A minibinder against a DUF4375 domain-containing protein from Devosia

A methionine stood at the centre of the target site, offering two means of recognition: a backbone available for hydrogen bonding and a flexible, nonpolar side chain. It belonged to a DUF4375 domain-containing protein from Devosia sp. 66-22, and the binder was a 91-residue miniprotein. All structures and binding effects described here were predicted by computation and are not experimental results.

Target sequence: MVAAVTALVISLSGANAAEEDARAAKVMWTAWLCSTYAELSGDAEEQRRLFTLGYSSGQRFVAAAAAGTITAEEANSIVPMVVGFLMAGPSEEFILGRVFESAANQGYDEVVKHDASGMYLELKDWVSDDELKASIASNKYMRGNCELLR

Starting binder sequence: MKNKDKNEFNLGFPFSADRIRRLFEEYAKESKNPEHRKLFKKIVDDPKLFEKGIKLFRKHARQELRSDSPMIMNEFLEKFAKYLEKQAKKQ

Modelled complex:
């Protein structure tokens, strides 16, 4: 537990600072997935914390990308492909909104539209019961170690 | 004023032919698997194979964007290379 959190925040030197800028993309994506799990599970406090973490991490990543300090190698080895796919638009806020909506939709789909093995459900089988949604989302929050994300 | 109107947020993760070519070229040089290096060099050097490679790359990349776990480009390239190797060996 401590080791996983330490691994997320260890790199503080100059070269490590550039690597941490690229890692902010991963934190942004994961935080917004976790925020969606928290929302669906009914945990408003964690939803707000994780949303805020995703936003600040996203600002850091987009600023570094705009400054040109993230190399193609760092992007290819650290930045989630989905984030890279969404990095186009007229402003930081537009890009952050695209990434947030994509992560939120993925989190919702995982809870509502897939079974426990990740297989897509037929429409008639989509989870509609609020207690069941909250239970599934809480499980994904816990399995994703969302409480450790900082 | 004019510089402020430019779109500065284009990280260059496009699935354009130019970007895919650079990814394939880098992988052909740097993959630790010599069969993968040979395969990707062949694809890059043959325009017909490259066009097919782009089409397959885009298809498989879009499928990975729907997965529950975010993948980085290098992991995707390894998975894609294994797919292509398997298709090349299919009897």
């Amino acid at each position: 537990m401590v080791a996983a959190v330490t691994a997320l925040v260890i790199s503080l030197s100059g070269a490590n600072a550039a690597e941490e800028d690229a890692r902010a993309a991963k934190v942004m994506w994961t935080a917004w997935l976790c925020s969606t799990y928290a929302e669906l599970s009914g945990d408003a406090e964690e939803q707000r914390r994780l949303f805020t973490l995703g936003y600040s991490s996203g600002q850091r990543f987009v600023a570094a990308a705009a400054a040109g300090t993230i190399t193609a190698e760092e992007a290819n080895s650290i930045v989630p492909m989905v984030v890279g796919f969404l990095m186009a638009g007229p402003s930081e806020e537009f890009i952050l909104g695209r990434v947030f909506e994509s992560a939120a939709n993925q989190g919702y789909d995982e809870v509502v539209k897939h079974d426990a093995s990740g297989m897509y459900l037929e429409l008639k089988d989509w989870v509609s019961d609020d207690e069941l949604k909250a239970s599934i989302a809480s499980n994904k929050y816990m399995r994703g170690n969302c409480e450790l994300l900082r | 004023m004019k510089n402020k109107d430019k779109n500065e947020f284009n990280l260059g993760f496009p699935f354009s032919a130019d970007r895919i070519r650079r990814l394939f070229e880098e992988y052909a040089k740097e993959s630790k698997n010599p069969e993968h290096r040979k395969l990707f060099k062949k694809i890059v050097d043959d325009p017909k194979l490259f066009e097919k490679g782009i089409k397959l790359f885009r298809k498989h990349a879009r499928q990975e964007l729907r997965s529950d776990s975010p993948m980085i480009m290098n992991e995707f390239l390894e998975k894609f290379a294994k797919y292509l190797e398997k298709q090349a060996k299919k009897q």

The methionine was target Met81. In the starting complex, binder Met71 formed a backbone hydrogen bond with it, while binder Met73 and Phe76 rested against it. Binder Met73 and Asn74 also bonded to the backbone of target Asn76. Nearby, binder Leu65 covered target Val82 and Phe85, and a binder loop carrying Phe9, Leu11, Phe13 and Phe15 spread over a largely nonpolar surface. Each trial applied one or two edits to the best design so far and was compared with that design.

Trial 1 combined L65I and I72T, and the design ranked better. In the binder's third helix, Ile65 kept the contacts that leucine had made with target Val82 and Phe85. In the following loop, Thr72 still lay against target Ser77 and Ile78 but added a hydrogen bond to the backbone of Asn76. Threonine is branched like isoleucine and also carries a hydroxyl, which may have suited this partly polar spot. The binder shifted as well, and neither edit could be credited alone. Both were carried forward.

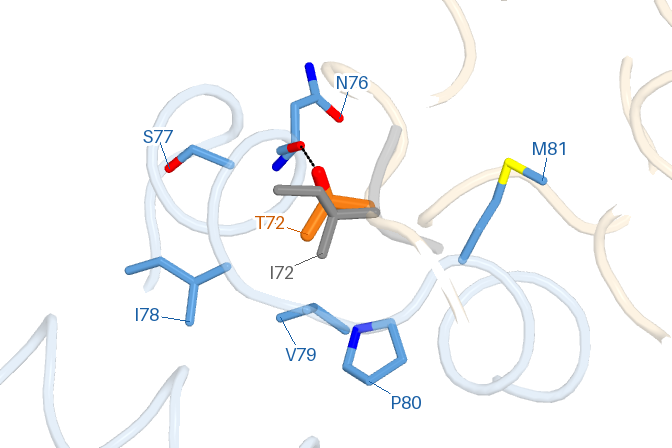
I72T beside target Asn76, Ser77 and Ile78, with the old side chain in gray, the new one in orange and target residues in blue. Here and below, any dashes link polar atoms that lie close in one sampled model; the discussion ignores those that don't recur across predictions.

In trial 2, F13L and T72L lowered the predicted affinity. Binder Phe13, which now lay against target Phe85, became a leucine that only grazed Ala75 and Gly84. Leu72 stayed beside target Ser77 and Ile78 but had no hydroxyl to bond with Asn76. The loss of either the aromatic contact or the hydrogen bond could have been responsible.

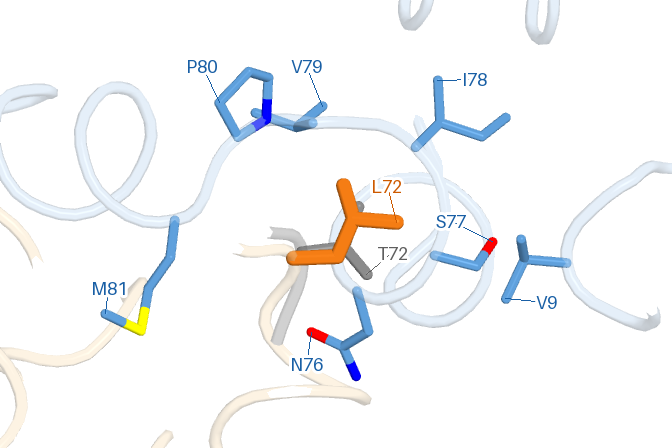
T72L near target Asn76, Ser77 and Ile78.

Trial 3 introduced E8D and A61D, and the result was inferior by the score. Binder position 8 remained at the fringe of the interface. Ala61, in the third helix, had lightly touched target Met81, whereas aspartate found no lasting partner. The binder moved, losing the contact of Ile65 with target Val82 and the backbone bond from Ser67 to target Gln106. A charge near the methionine was a plausible cause.

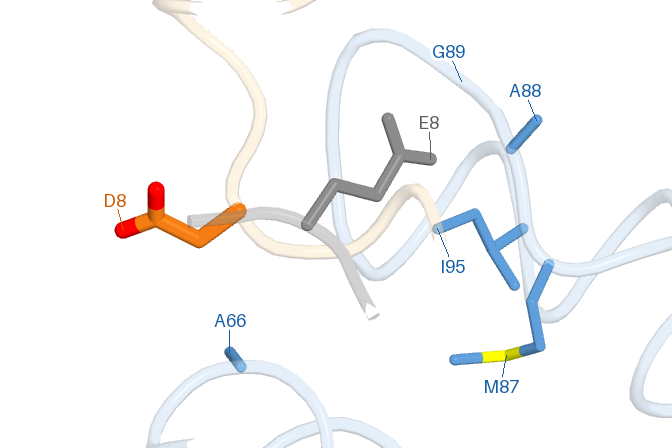
E8D near target Ala66, Ala88 and Gly89.

With G12A and A61E in trial 4, the design ranked far worse. The complex could not be placed reliably, so no new contacts could be read. Binder Gly12 had made no regular contact with the target, although a glycine can permit loop shapes that alanine disfavors. Glutamate at position 61 would again have brought a charge toward target Met81. Either change might have upset the fit.

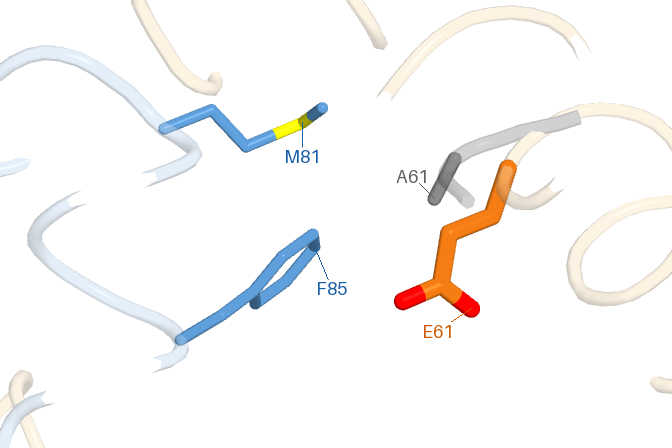
A61E with target Met81 and Phe85.

The modelled interface deteriorated under F13V and M71Y in trial 5. Binder Val13 lost the phenylalanine's contact with target Phe85, which the neighboring Pro14 took up as the binder shifted. Tyr71 kept the backbone bond to target Met81, but its ring gained no partner. This was the second setback to involve a smaller residue at position 13, though in each case another edit had accompanied it.

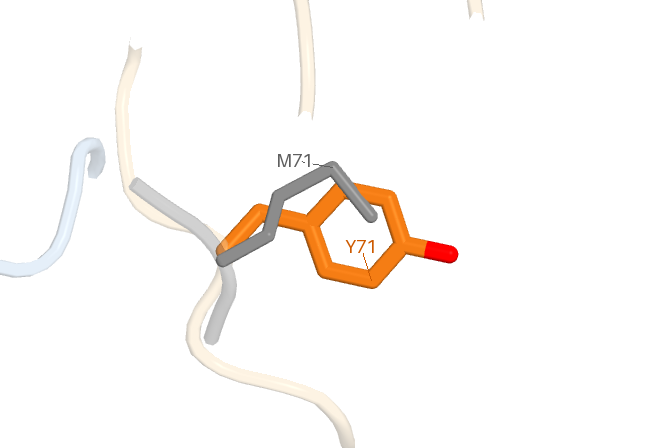
M71Y, with no target residue near enough to be drawn.

Trial 6 made the single edit P70E, which was predicted to stabilize the complex greatly. In the binder loop between the third and fourth helices, Pro70 had rested against target Trp29, Pro80 and Val82. Glutamate exchanged these contacts for a hydrogen bond to target Thr30, and the binder settled into a new position. Its Ala61 now met target Met81, Pro14 met Phe85, and the backbone bond to Gln106 passed from Ser67 to Arg66. Binder Asp68 also no longer lay near the like charge of target Glu110. The gain could have come from the new bond or from releasing proline's constraint on the loop. The edit was kept.

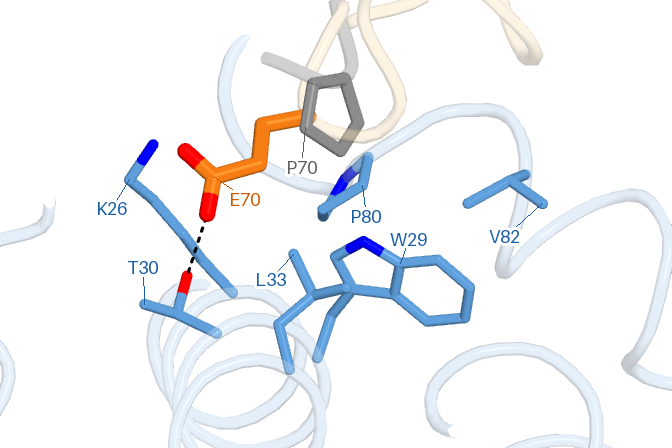
P70E among target Trp29, Thr30, Pro80 and Val82.

N74E and A88E, in trial 7, left the ranking essentially unchanged. Near the start of the binder's fourth helix, Glu74 preserved the backbone bond to target Asn76, while its packing moved from Asn76 to Ser77. Binder position 88 stayed clear of the target. A bond between backbones can survive a change of side chain, which may explain the tolerance. Neither edit was retained.

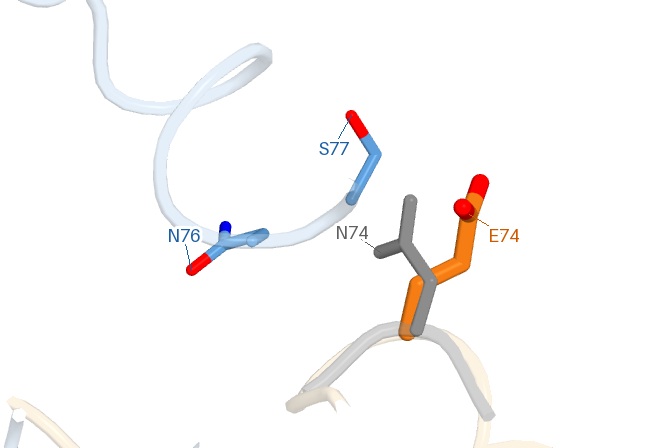
N74E beside target Asn76 and Ser77.

Trial 8 paired E8Q with F76Q and ranked worse. Binder position 8 had no lasting contact before or after. Gln76, in the fourth helix, still reached target Met81, but binder Ile65 and Met71 lost their packing against that residue. Aromatic rings associate favorably with methionine's sulfur and methyl group, and a polar amide was probably a poorer partner.

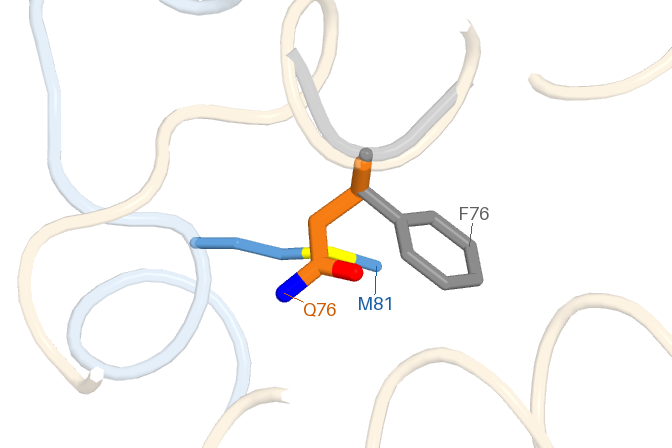
F76Q beside target Met81.

Trial 9 applied A61D alone, and the predicted affinity fell sharply. Binder Ala61 by now fitted against both target Met81 and Phe85. Aspartate only skimmed them, the binder moved, and its Met71 lost its packing against Met81. A carboxylate is costly to strip of water, and these nonpolar neighbors offered no compensation. The result supported the suspicion that an acid at position 61 had contributed to the losses in trials 3 and 4.

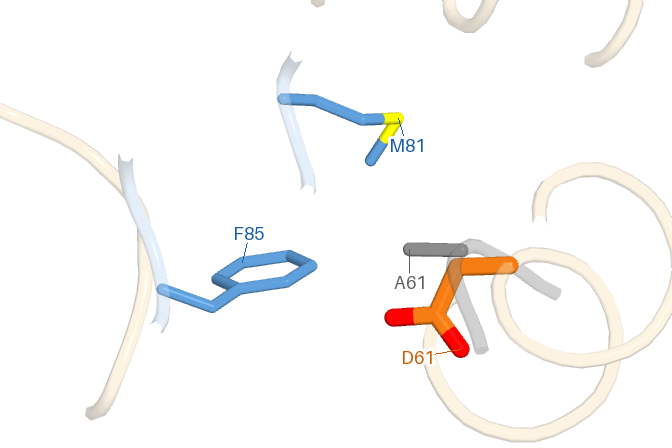
A61D facing target Met81 and Phe85.

The design carrying S69Q and F76Y, in trial 10, was far inferior by the score. Binder Ser69, in the loop, had made two hydrogen bonds to target Trp29, one involving backbone. The longer glutamine stayed against Trp29 and Gln106 but made neither bond. Tyr76 still touched target Met81, while the shifted binder lost its Ala61 contact there and its Arg66 bond to Gln106. Serine's short reach may have been important, although the added hydroxyl at position 76 could also have hurt.

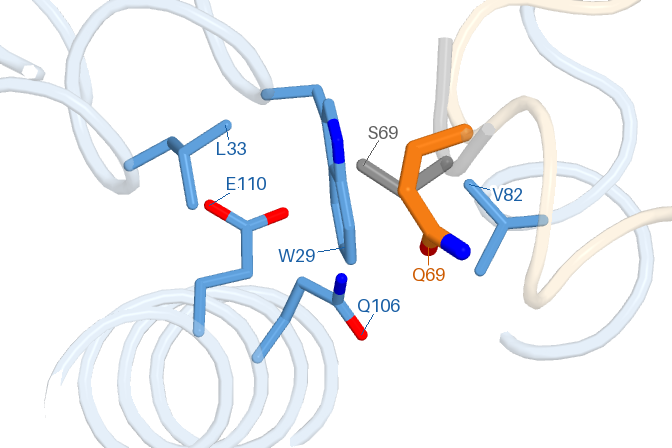
S69Q near target Trp29, Gln106 and Glu110.

In trial 11, E70L made no appreciable difference to the predicted affinity. Binder Leu70 gave up the hydrogen bond to target Thr30 and only brushed Lys26, Trp29, Thr30 and Pro80. Binder Ser69 also lost its backbone bond to Trp29. Since leucine served about as well as glutamate, the large gain in trial 6 probably owed more to removing proline than to bonding with Thr30. Glu70 was retained.

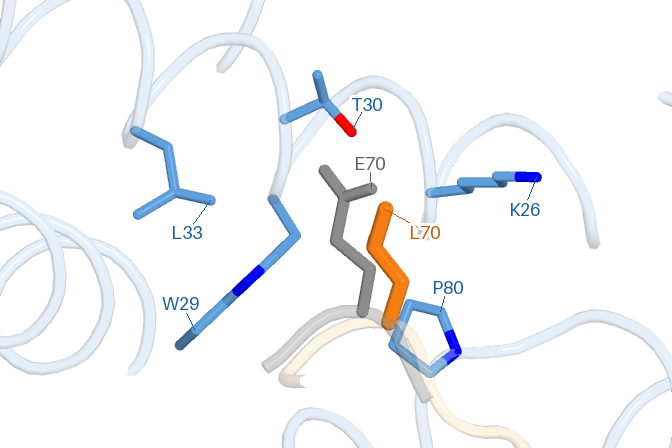
E70L among target Lys26, Trp29, Thr30 and Pro80.

Trial 12 brought in F9Y and M71F, and the modelled interface deteriorated severely. Binder Phe9 had no stable contact at this stage, whereas tyrosine reached target Val62, Ala66, Ser91 and Ile95. Phe71 kept the backbone bond to target Met81 but lost methionine's packing against it, and the binder's Ala61–Met81 contact and Arg66–Gln106 bond disappeared too. New contacts at the edge apparently did not repay the disturbance at the centre, where a rigid ring may have fitted less readily than methionine.

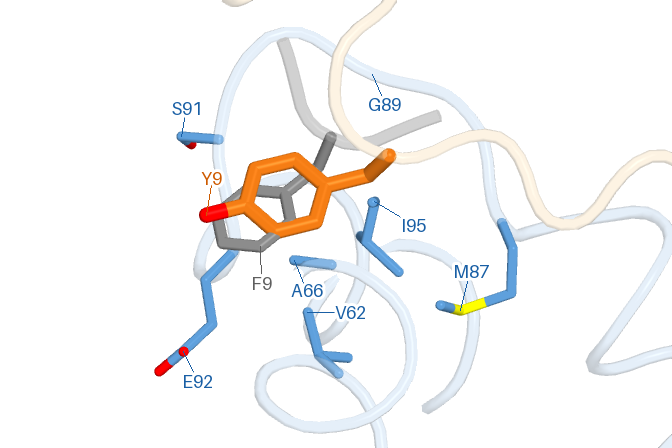
F9Y near target Val62, Ala66, Ser91 and Ile95.

P14E and L23F ranked about level with the best design so far in trial 13. Binder Pro14 had lain against target Gly84 and Phe85, and glutamate abandoned both as the binder shifted. In the first helix, position 23 only grazed target Asn76 with either side chain. The proline's contacts thus seemed dispensable, and the edits were not carried forward.

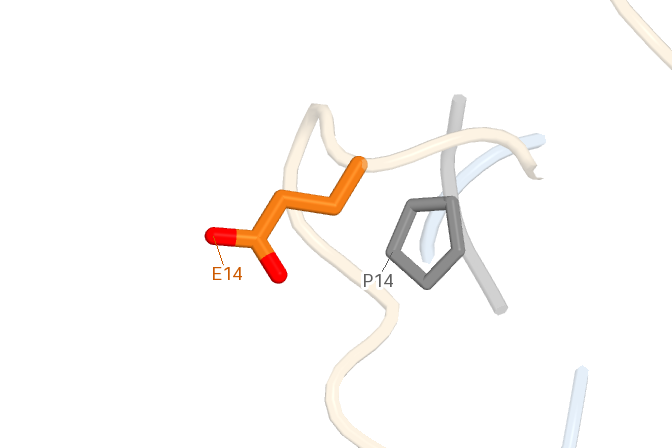
P14E, with the old binder laid onto the new pose and no target residue near enough to be drawn.

In trial 14, F15Y and R19N raised the predicted affinity. Binder Phe15 had contacted target Phe85, and tyrosine extended this to Met81 and Gly84. Earlier in the same loop, Phe9 gained target Met87, and Leu11 gained Phe61 and Ile70. Position 19, in the first helix, had no persistent contact as arginine or asparagine. The wider coverage by Tyr15 was the more visible explanation, but an indirect effect of Asn19 could not be excluded. Both edits were kept.

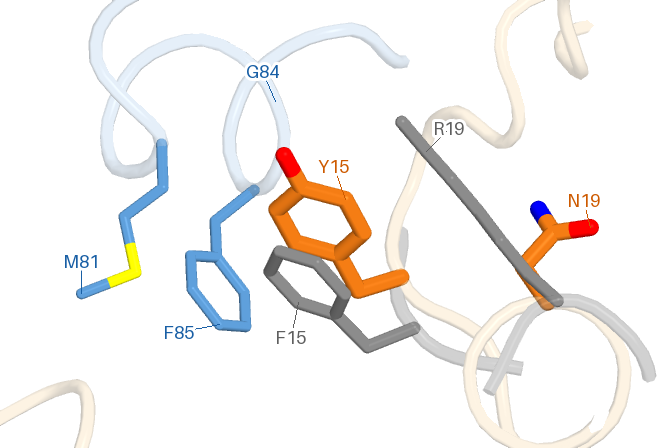
F15Y and R19N, with target Met81, Gly84 and Phe85.

Trial 15 combined M1L and M73F, a pair predicted to destabilize the complex greatly. The binder's first residue remained away from the target. Phe73, at the start of the fourth helix, kept methionine's backbone bond to target Asn76 and its contacts with Asn76 and Met81, and also reached Phe85. Binder Phe9, however, moved from target Ala65, Ala66 and Met87 toward Pro90 and Ser91. The bulkier ring may have crowded the centre, though the local contacts did not explain so large a loss.

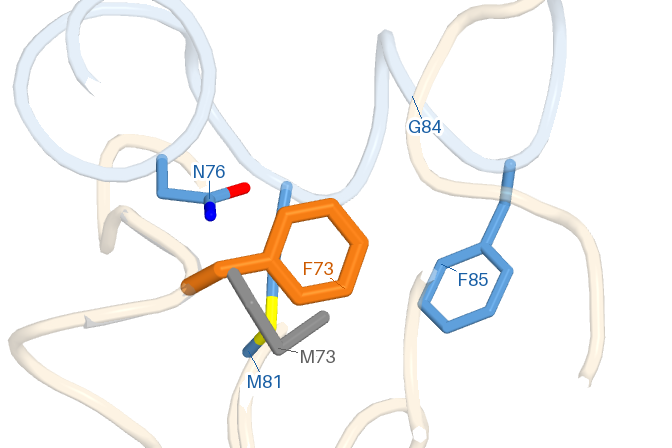
M73F among target Asn76, Met81 and Phe85.

M1L together with N74E ranked worse in trial 16. Binder Leu1 again made no regular contact, and Glu74 behaved as before, keeping the backbone bond to target Asn76 while leaning toward Ser77. Farther away, binder Leu11 lost target Ile70 and Ala75. Because N74E had been part of a neutral pair earlier, either M1L or the changed background may have mattered. The contacts did not settle which.

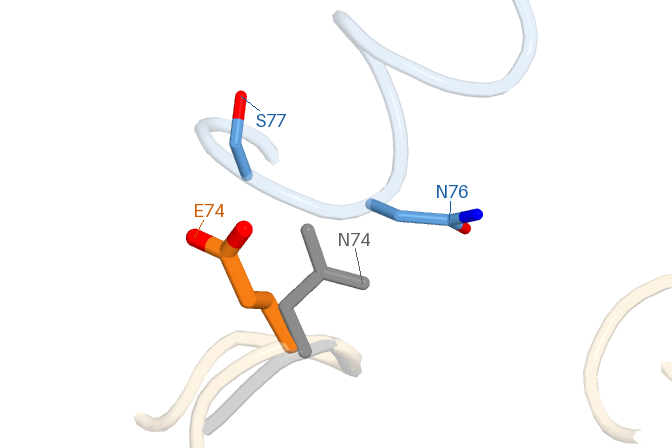
N74E next to target Asn76 and Ser77.

With K6I and F76L in trial 17, the predicted affinity dropped steeply. Binder position 6 was off the interface in both forms. Leu76 still touched target Met81, but binder Phe9 lost target Ala65 and Met87, and Leu11 lost Phe61. Glutamine, tyrosine and leucine at position 76 had now all appeared in poorer designs. This suggested a preference for phenylalanine's shape and nonpolar ring, although none had been tested alone.

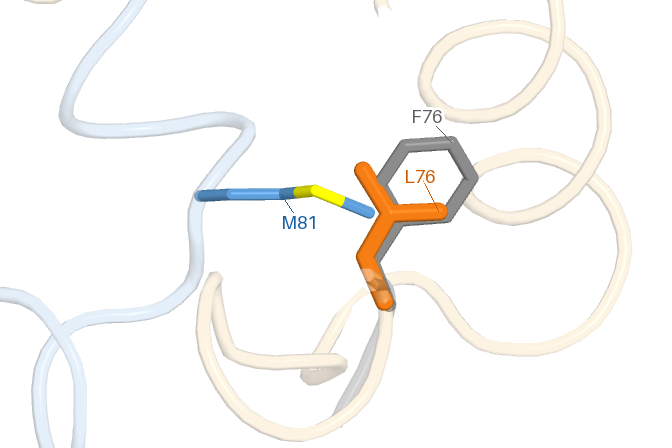
F76L beside target Met81.

The best design overall was that of trial 14, carrying F15Y, R19N, L65I, P70E and I72T. It ranked far better than the starting design, and its interface was predicted with confidence.

Final binder sequence: MKNKDKNEFNLGFPYSADNIRRLFEEYAKESKNPEHRKLFKKIVDDPKLFEKGIKLFRKHARQEIRSDSEMTMNEFLEKFAKYLEKQAKKQ

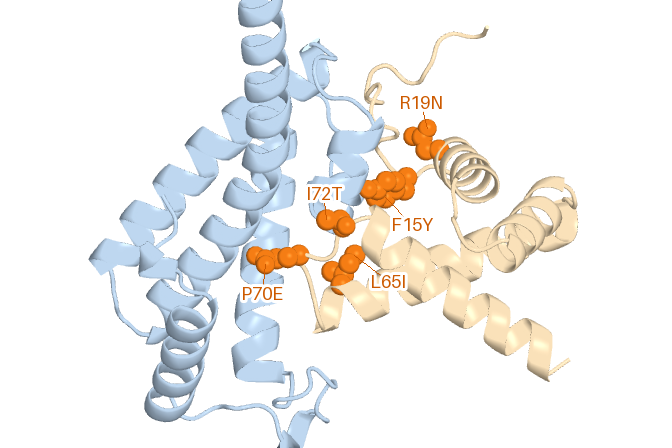
The whole final complex, with the target in pale blue, the binder in pale orange and the side chains that differ from the start as orange spheres.

The predictions favored a binder that enclosed target Met81 and Phe85 in closely fitted, uncharged side chains: a small alanine at position 61, isoleucine at 65, flexible methionines at 71 and 73, phenylalanines at 57 and 76, and tyrosine at 15. Binder Phe9, Leu11 and Phe13 extended this nonpolar cover over target Phe61, Ala65 and Met87. Around it lay backbone bonds from binder Met71 to target Met81, from Met73 and Asn74 to Asn76, and from Arg66 to Gln106. The favored connecting loop had a short serine at 69 bonding to target Trp29, glutamate or leucine at 70, and threonine at 72, although that residue's hydrogen bond did not persist in the final model.

The clearest features to avoid, each isolated by a single edit, were aspartate at binder position 61 and proline at 70. With less certainty, because the edits came in pairs, the predictions also disfavored aromatic rings at 71 or 73, smaller side chains at 13, a longer one at 69, and replacement of Phe76. Added contacts did not reliably improve a design, and the predictions favored preserving the close fit around target Met81.